# Changing a minibinder against an Rpn family nuclease

An exposed β-strand poses two chemical problems: its backbone needs hydrogen-bond partners, and the side chains around it need complements of suitable size and charge. The site on this target, an Rpn family recombination-promoting nuclease/putative transposase from Oscillatoriales, was such a strand, flanked by helices. All structures and effects on binding described here came from computation, not experiment.

Target sequence: MQVLSVTAFEKRVVYNLCKTYGNQLKTREGYRKLKPVIALTITNFEMFEETGKYINHFVFKEKEQLFDYRDEEVAMIFVELPKFPKELEDLGGATLSFSSLEDLLNWLK

Starting minibinder, 75 residues: RRRYRIVRSSSRGGRRYRIVYRVSSSSDDDDEEVEVMVEVDNGGRIIVVEMISRNANPELAMRIVQEAAEALARQ

This is the structural model for those sequences.
Amino acid sequence: MQVLSVTAFEKRVVYNLCKTYGNQLKTREGYRKLKPVIALTITNFEMFEETGKYINHFVFKEKEQLFDYRDEEVAMIFVELPKFPKELEDLGGATLSFSSLEDLLNWLK
Amino acid sequence: RRRYRIVRSSSRGGRRYRIVYRVSSSSDDDDEEVEVMVEVDNGGRIIVVEMISRNANPELAMRIVQEAAEALARQ
């Protein structure tokens, strides 16, 4: 048995974000063509014991003053479905209802 | 253990959208995770939508990611 470590999954999210951002440019393209990349990760299990929030938004900020770096060139958003205010059985193992999914997606806009 | 990738592309309304689906499943027993990943490029930014699911229902995970990606592509 090999337990998939929480750090491995979390590292993969960061890896994929960075790779997506870095792979945007073809040969001879300038850096001005780089688009922001947002990694939206949806889980059907809880990740962050530190909070009861079902959406957590991670961005680059200056470490002490907490202002944004500039634009959000990279960001990670985690949506933990078990914490979403709709019924857990609608999300955890049953078919997700259209109204629950629509509400979540409208919130993300 | 088993991993596979499904890649699909689509366009909508004359604006270029690219939706790429990647599906993989882990072979770890207590981590029967299904990973479904979609990249949405809506012209202004790229959104990588991923669902990581325990108790693996890959069809449900694919549907959730697909619906999220299509909604985000409309922005």

The binder's fourth strand paired with target residues P36 to N44. Its third strand faced target R12 and N16, and its helix lay against target L96, F98, L101 and L105. This design was the first baseline.

Round 1. E39K with I52L left predicted binding essentially unchanged, and neither was kept. On the third strand, lysine gained a hydrogen bond to target T20. On the fourth, leucine retained the backbone pairing and contact with target F9 and F45 but lost T41. Gain and loss may have cancelled.

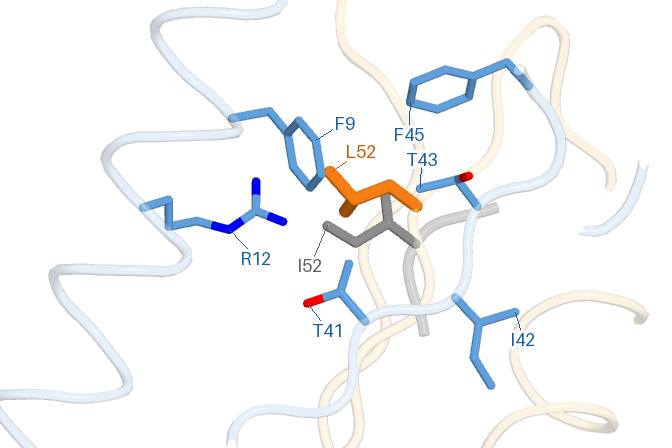
I52L, with the old side chain gray, the new one orange, and target residues including F9, T41 and F45 blue. Only one of the repeated predictions is pictured each time, with dashes for its possible hydrogen bonds; the text follows the consensus of the predictions, so the two can differ.

Round 2. D31E and V49I made no appreciable difference to predicted affinity, so the baseline stood. Position 31 had no lasting target contact, and isoleucine met target L40 as valine had.

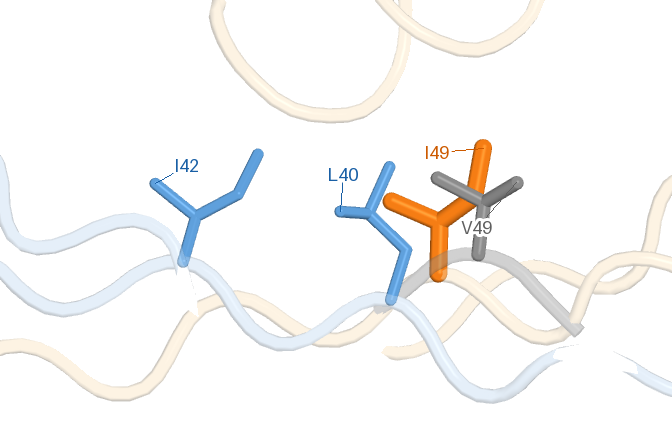
V49I beside target L40 and I42.

Round 3. With V49N and R54I, predicted affinity decreased sharply. The binder could no longer be placed reliably. Asparagine would put a polar amide against target L40, and isoleucine would alter the fit against target F45; either could have been responsible.

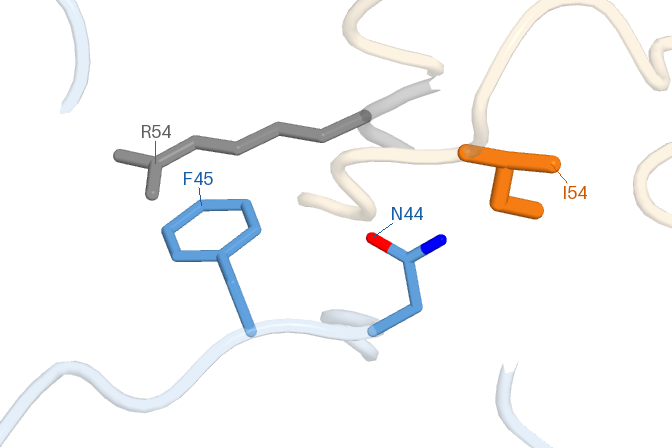
R54I laid onto the baseline pose, near target N44 and F45.

Round 4. S53A alone improved predicted binding and became the baseline. This fourth-strand serine had hydrogen-bonded to target N44, which alanine only grazed. The pose shifted, and binder I52 also lost its backbone bond to N44. These losses did not explain the gain, but the hydroxyl was evidently dispensable.

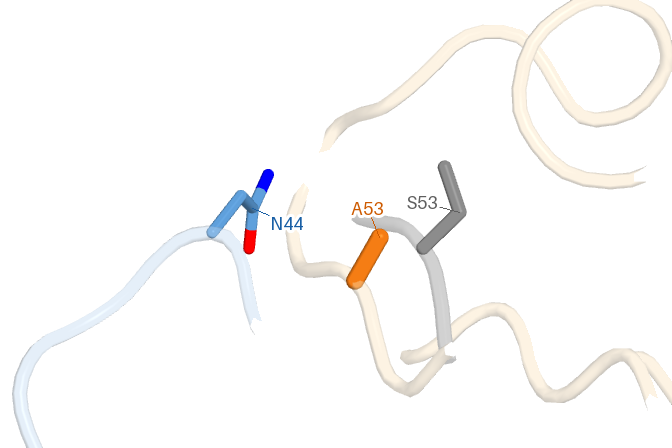
S53A beside target N44.

Round 5. G43E, I46F, E50D and R54Q greatly reduced predicted binding, leaving no dependable pose. In the baseline, the G43 backbone bonded to target K35, I46 nestled against target T20, Q24 and V37, and E50 formed a salt bridge with target R12. A bulkier ring or shorter acid might have spoiled that fit.

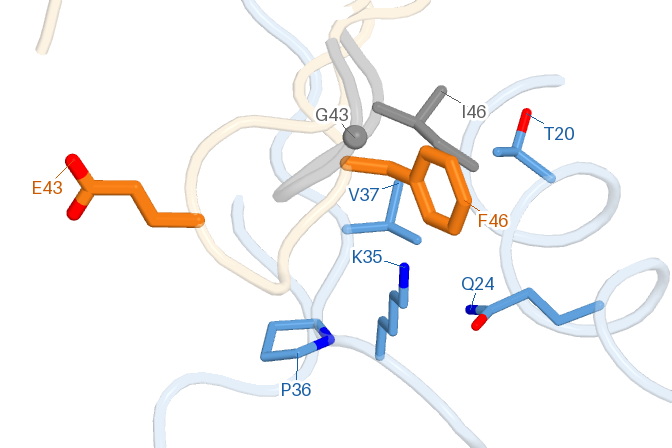
I46F and G43E with target T20, Q24, K35 and V37.

Round 6. Predicted affinity decreased steeply with V48A, E50Y, M51F and E67R, and the binder's placement became uncertain. The original residues had met target T20, R12, I42 and F98, respectively. Losing the salt bridge while resizing two hydrophobic side chains plausibly disturbed the paired strand.

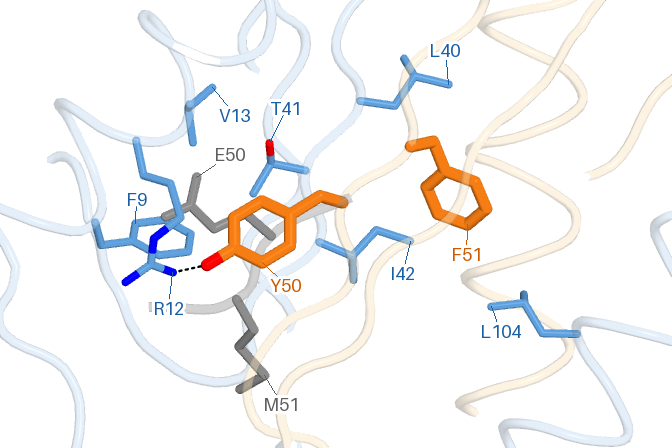
E50Y and M51F among target residues including R12, L40 and I42.

Round 7. S10L and M51V increased predicted affinity, and both were carried forward. Valine kept methionine's contact with target I42, binder I52 regained its backbone bond to target N44, and binder E39 bonded to target T20. Branched valine favors strands and may have steadied the pairing, although L10, without steady target contact on the first strand, could have helped indirectly.

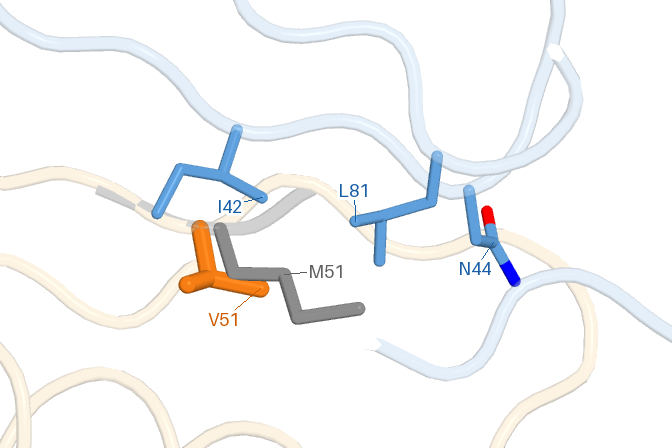
M51V with target I42, N44 and L81.

Round 8. R22Q with L72Y strongly reduced predicted binding. On the second strand, glutamine removed a positive charge near target R12 but also most of the contact with it. On the helix, tyrosine lost leucine's contact with target L105. The lost packing may have outweighed any relief from repulsion.

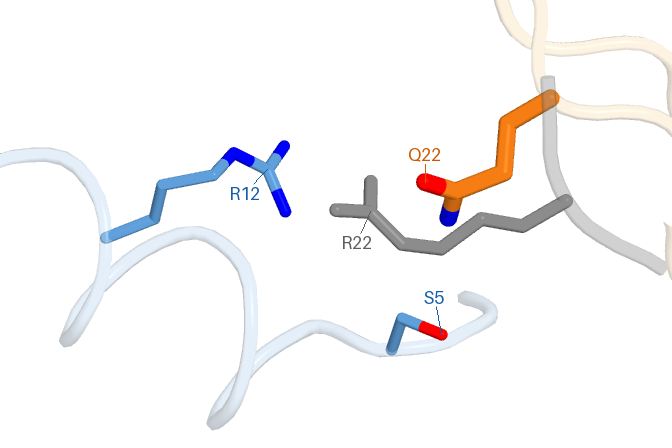
R22Q near target S5 and R12.

Round 9. M37F, V49F, A56G and L72Q brought a large decrease in predicted affinity. The phenylalanines rested against target N16 and L40, and glycine, like alanine, merely brushed target N44. Polar Q72 scarcely reached target L105, again suggesting a role for the leucine, though it was not tested alone.

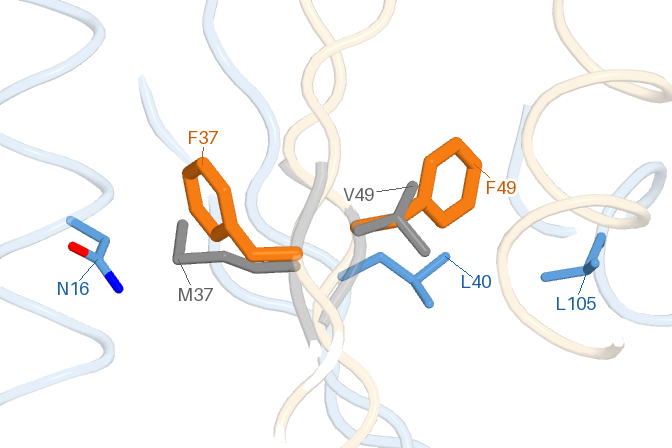
V49F and M37F with target N16, L40 and L105.

Round 10. Predicted binding was much reduced by S27N and A53T. Loop position 27 made no steady target contact, whereas threonine lay more fully against target N44 than alanine had. Since alanine had also outperformed serine, position 53 may prefer a small side chain without a hydroxyl.

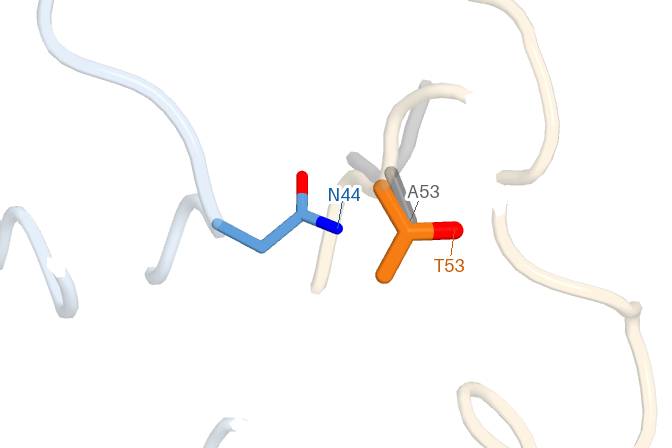
A53T beside target N44.

Round 11. A71M and Q75W decreased predicted affinity substantially. Near the binder's C-terminus, the old residues had lightly touched target L105 and N106. The pose shifted and neither larger replacement found a steady partner, so the added hydrophobic surface apparently went unused.

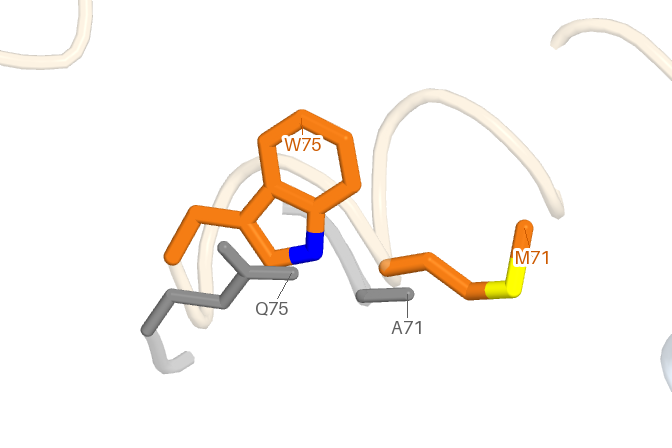
Q75W and A71M, with the old binder laid onto the new pose.

Round 12. After V48R and E67A, predicted binding was severely reduced, with no reliable pose. Binder V48 had sat against target T20 while its backbone paired with target I38 and L40, probably an awkward place for a long, charged side chain. Binder E67 had only skimmed target F98 and L101.

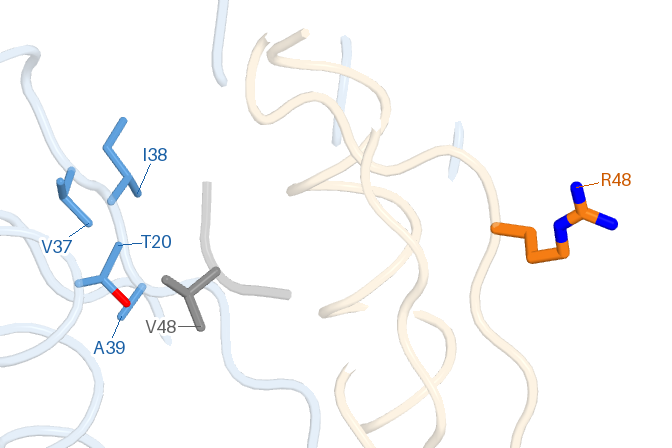
V48R laid onto the baseline pose, near target T20, V37, I38 and A39.

Round 13. V48L by itself greatly decreased predicted affinity. The binder adopted a different pose, with residue 48 leaving target T20, I38 and L40 for F9, T43 and F45. In this background, one extra carbon and a moved branch point apparently sufficed to upset the strand pairing.

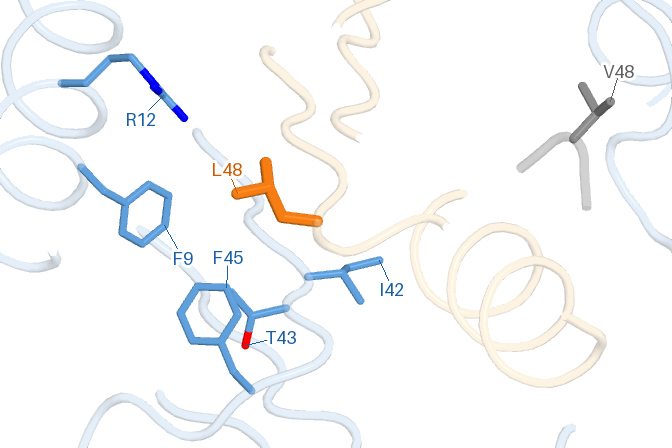
V48L near target F9, T43 and F45, with the old binder laid onto the new pose.

Round 14. S27V and V48F reduced predicted binding drastically, and no trustworthy pose emerged. Position 27 had lacked a steady target partner, so crowding by the ring near target T20 seemed the likelier cause.

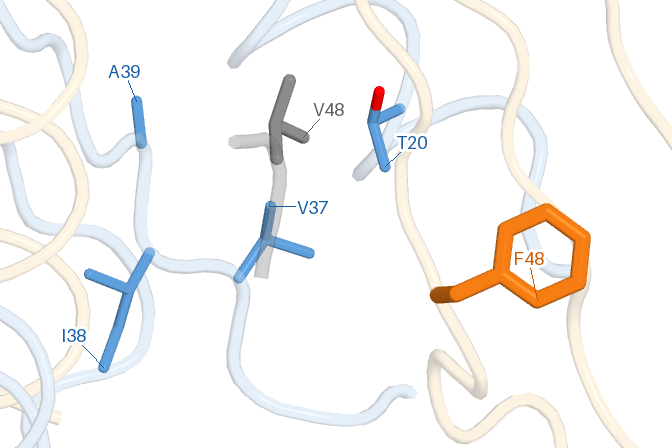
V48F laid onto the baseline pose, near target T20, V37, I38 and A39.

Round 15. D41A, V48L, R54L and Q75E improved predicted binding and together became the baseline. This time L48 preserved the backbone bonds to target I38 and L40 and leaned against N16. Binder L54 kept arginine's contacts with target N44 and F45, A41 gave up the salt bridge to target K35, and E75 just reached target K109. Binder E50 gained hydrogen bonds to target N16 and T41, although those from E39 to target T20 and I52 to target N44 disappeared. The accompanying changes presumably allowed leucine to fit, but which mattered was unresolved.

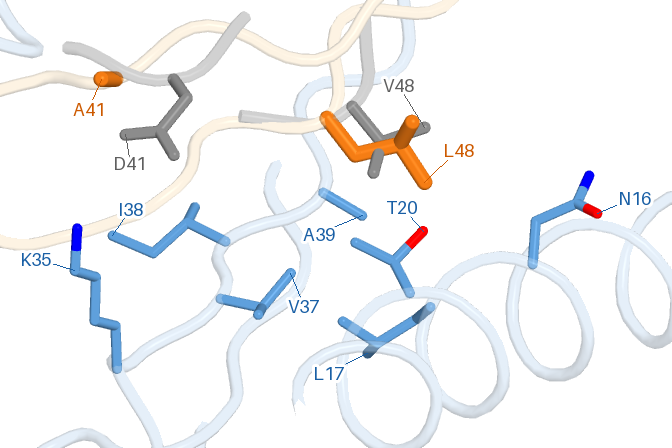
V48L and D41A among target residues including N16, T20 and K35.

Round 16. Predicted affinity decreased heavily with A56V and L72E, and the pose became uncertain. Binder A56, in a loop, had contacted target L91, and L72 had contacted target L108. A carboxylate among leucines would probably be costly, and valine may have crowded the loop.

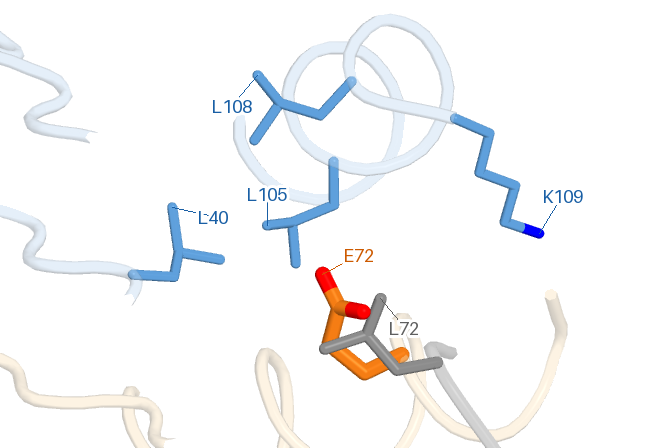
L72E with target L40, L105, L108 and K109.

Round 17. I46W, I47L, V51F and E67V left predicted binding far weaker, without a credible pose. The three strand residues had fitted against target Q24, V37, I38 and I42, and E67 against target F98. Aromatic rings at 46 and 51 may have been too bulky, consistent with rounds 5 and 6, though neither was isolated.

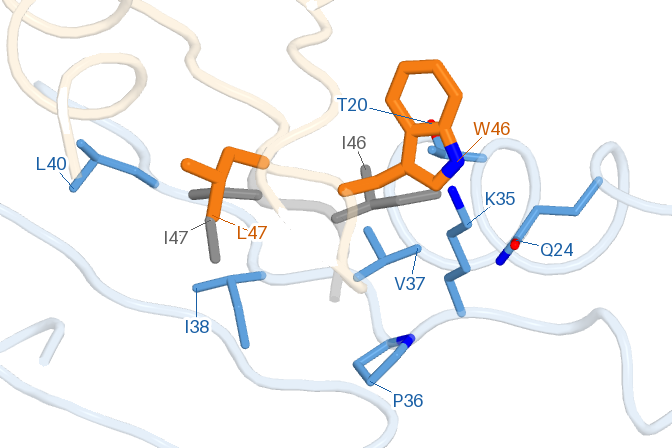
I46W and I47L among target residues including Q24, V37 and I38.

The best design came from round 15. It carried S10L, D41A, V48L, M51V, S53A, R54L and Q75E, and its predicted binding was greatly improved over the start.

Final sequence: RRRYRIVRSLSRGGRRYRIVYRVSSSSDDDDEEVEVMVEVANGGRIILVEVIALNANPELAMRIVQEAAEALARE

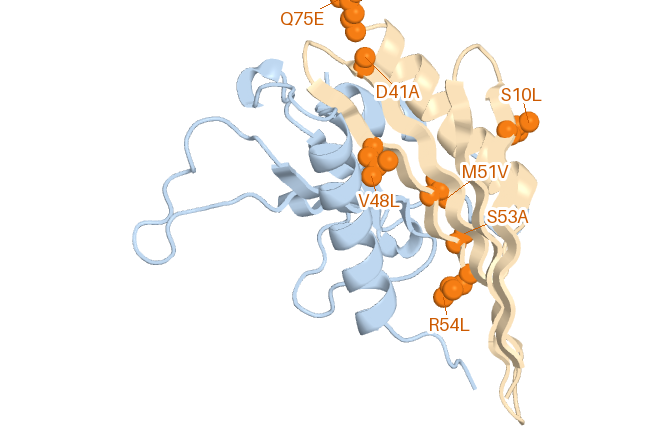
The final complex, with the target pale blue, the binder pale orange and the changed side chains as orange spheres.

For this target, the predictions favored a binder strand paired with target P36 to N44 and lined with aliphatic side chains: isoleucine at 46 and 47, valine or isoleucine at 49, valine at 51, isoleucine or leucine at 52, and a small alanine at 53. Binder position 48 accepted valine, or leucine only alongside other changes. The favored designs kept E50 near target R12, N16 and T41, and a helix presenting I64 and L72 to the target's leucines. The salt bridge to target K35 and the charge at binder position 54 appeared expendable. Mostly on the evidence of combined changes, the predictions disfavored aromatics at binder positions 46, 48 and 51, arginine at 48, threonine at 53, polar or charged replacements at 72, and extra bulk at 71 and 75.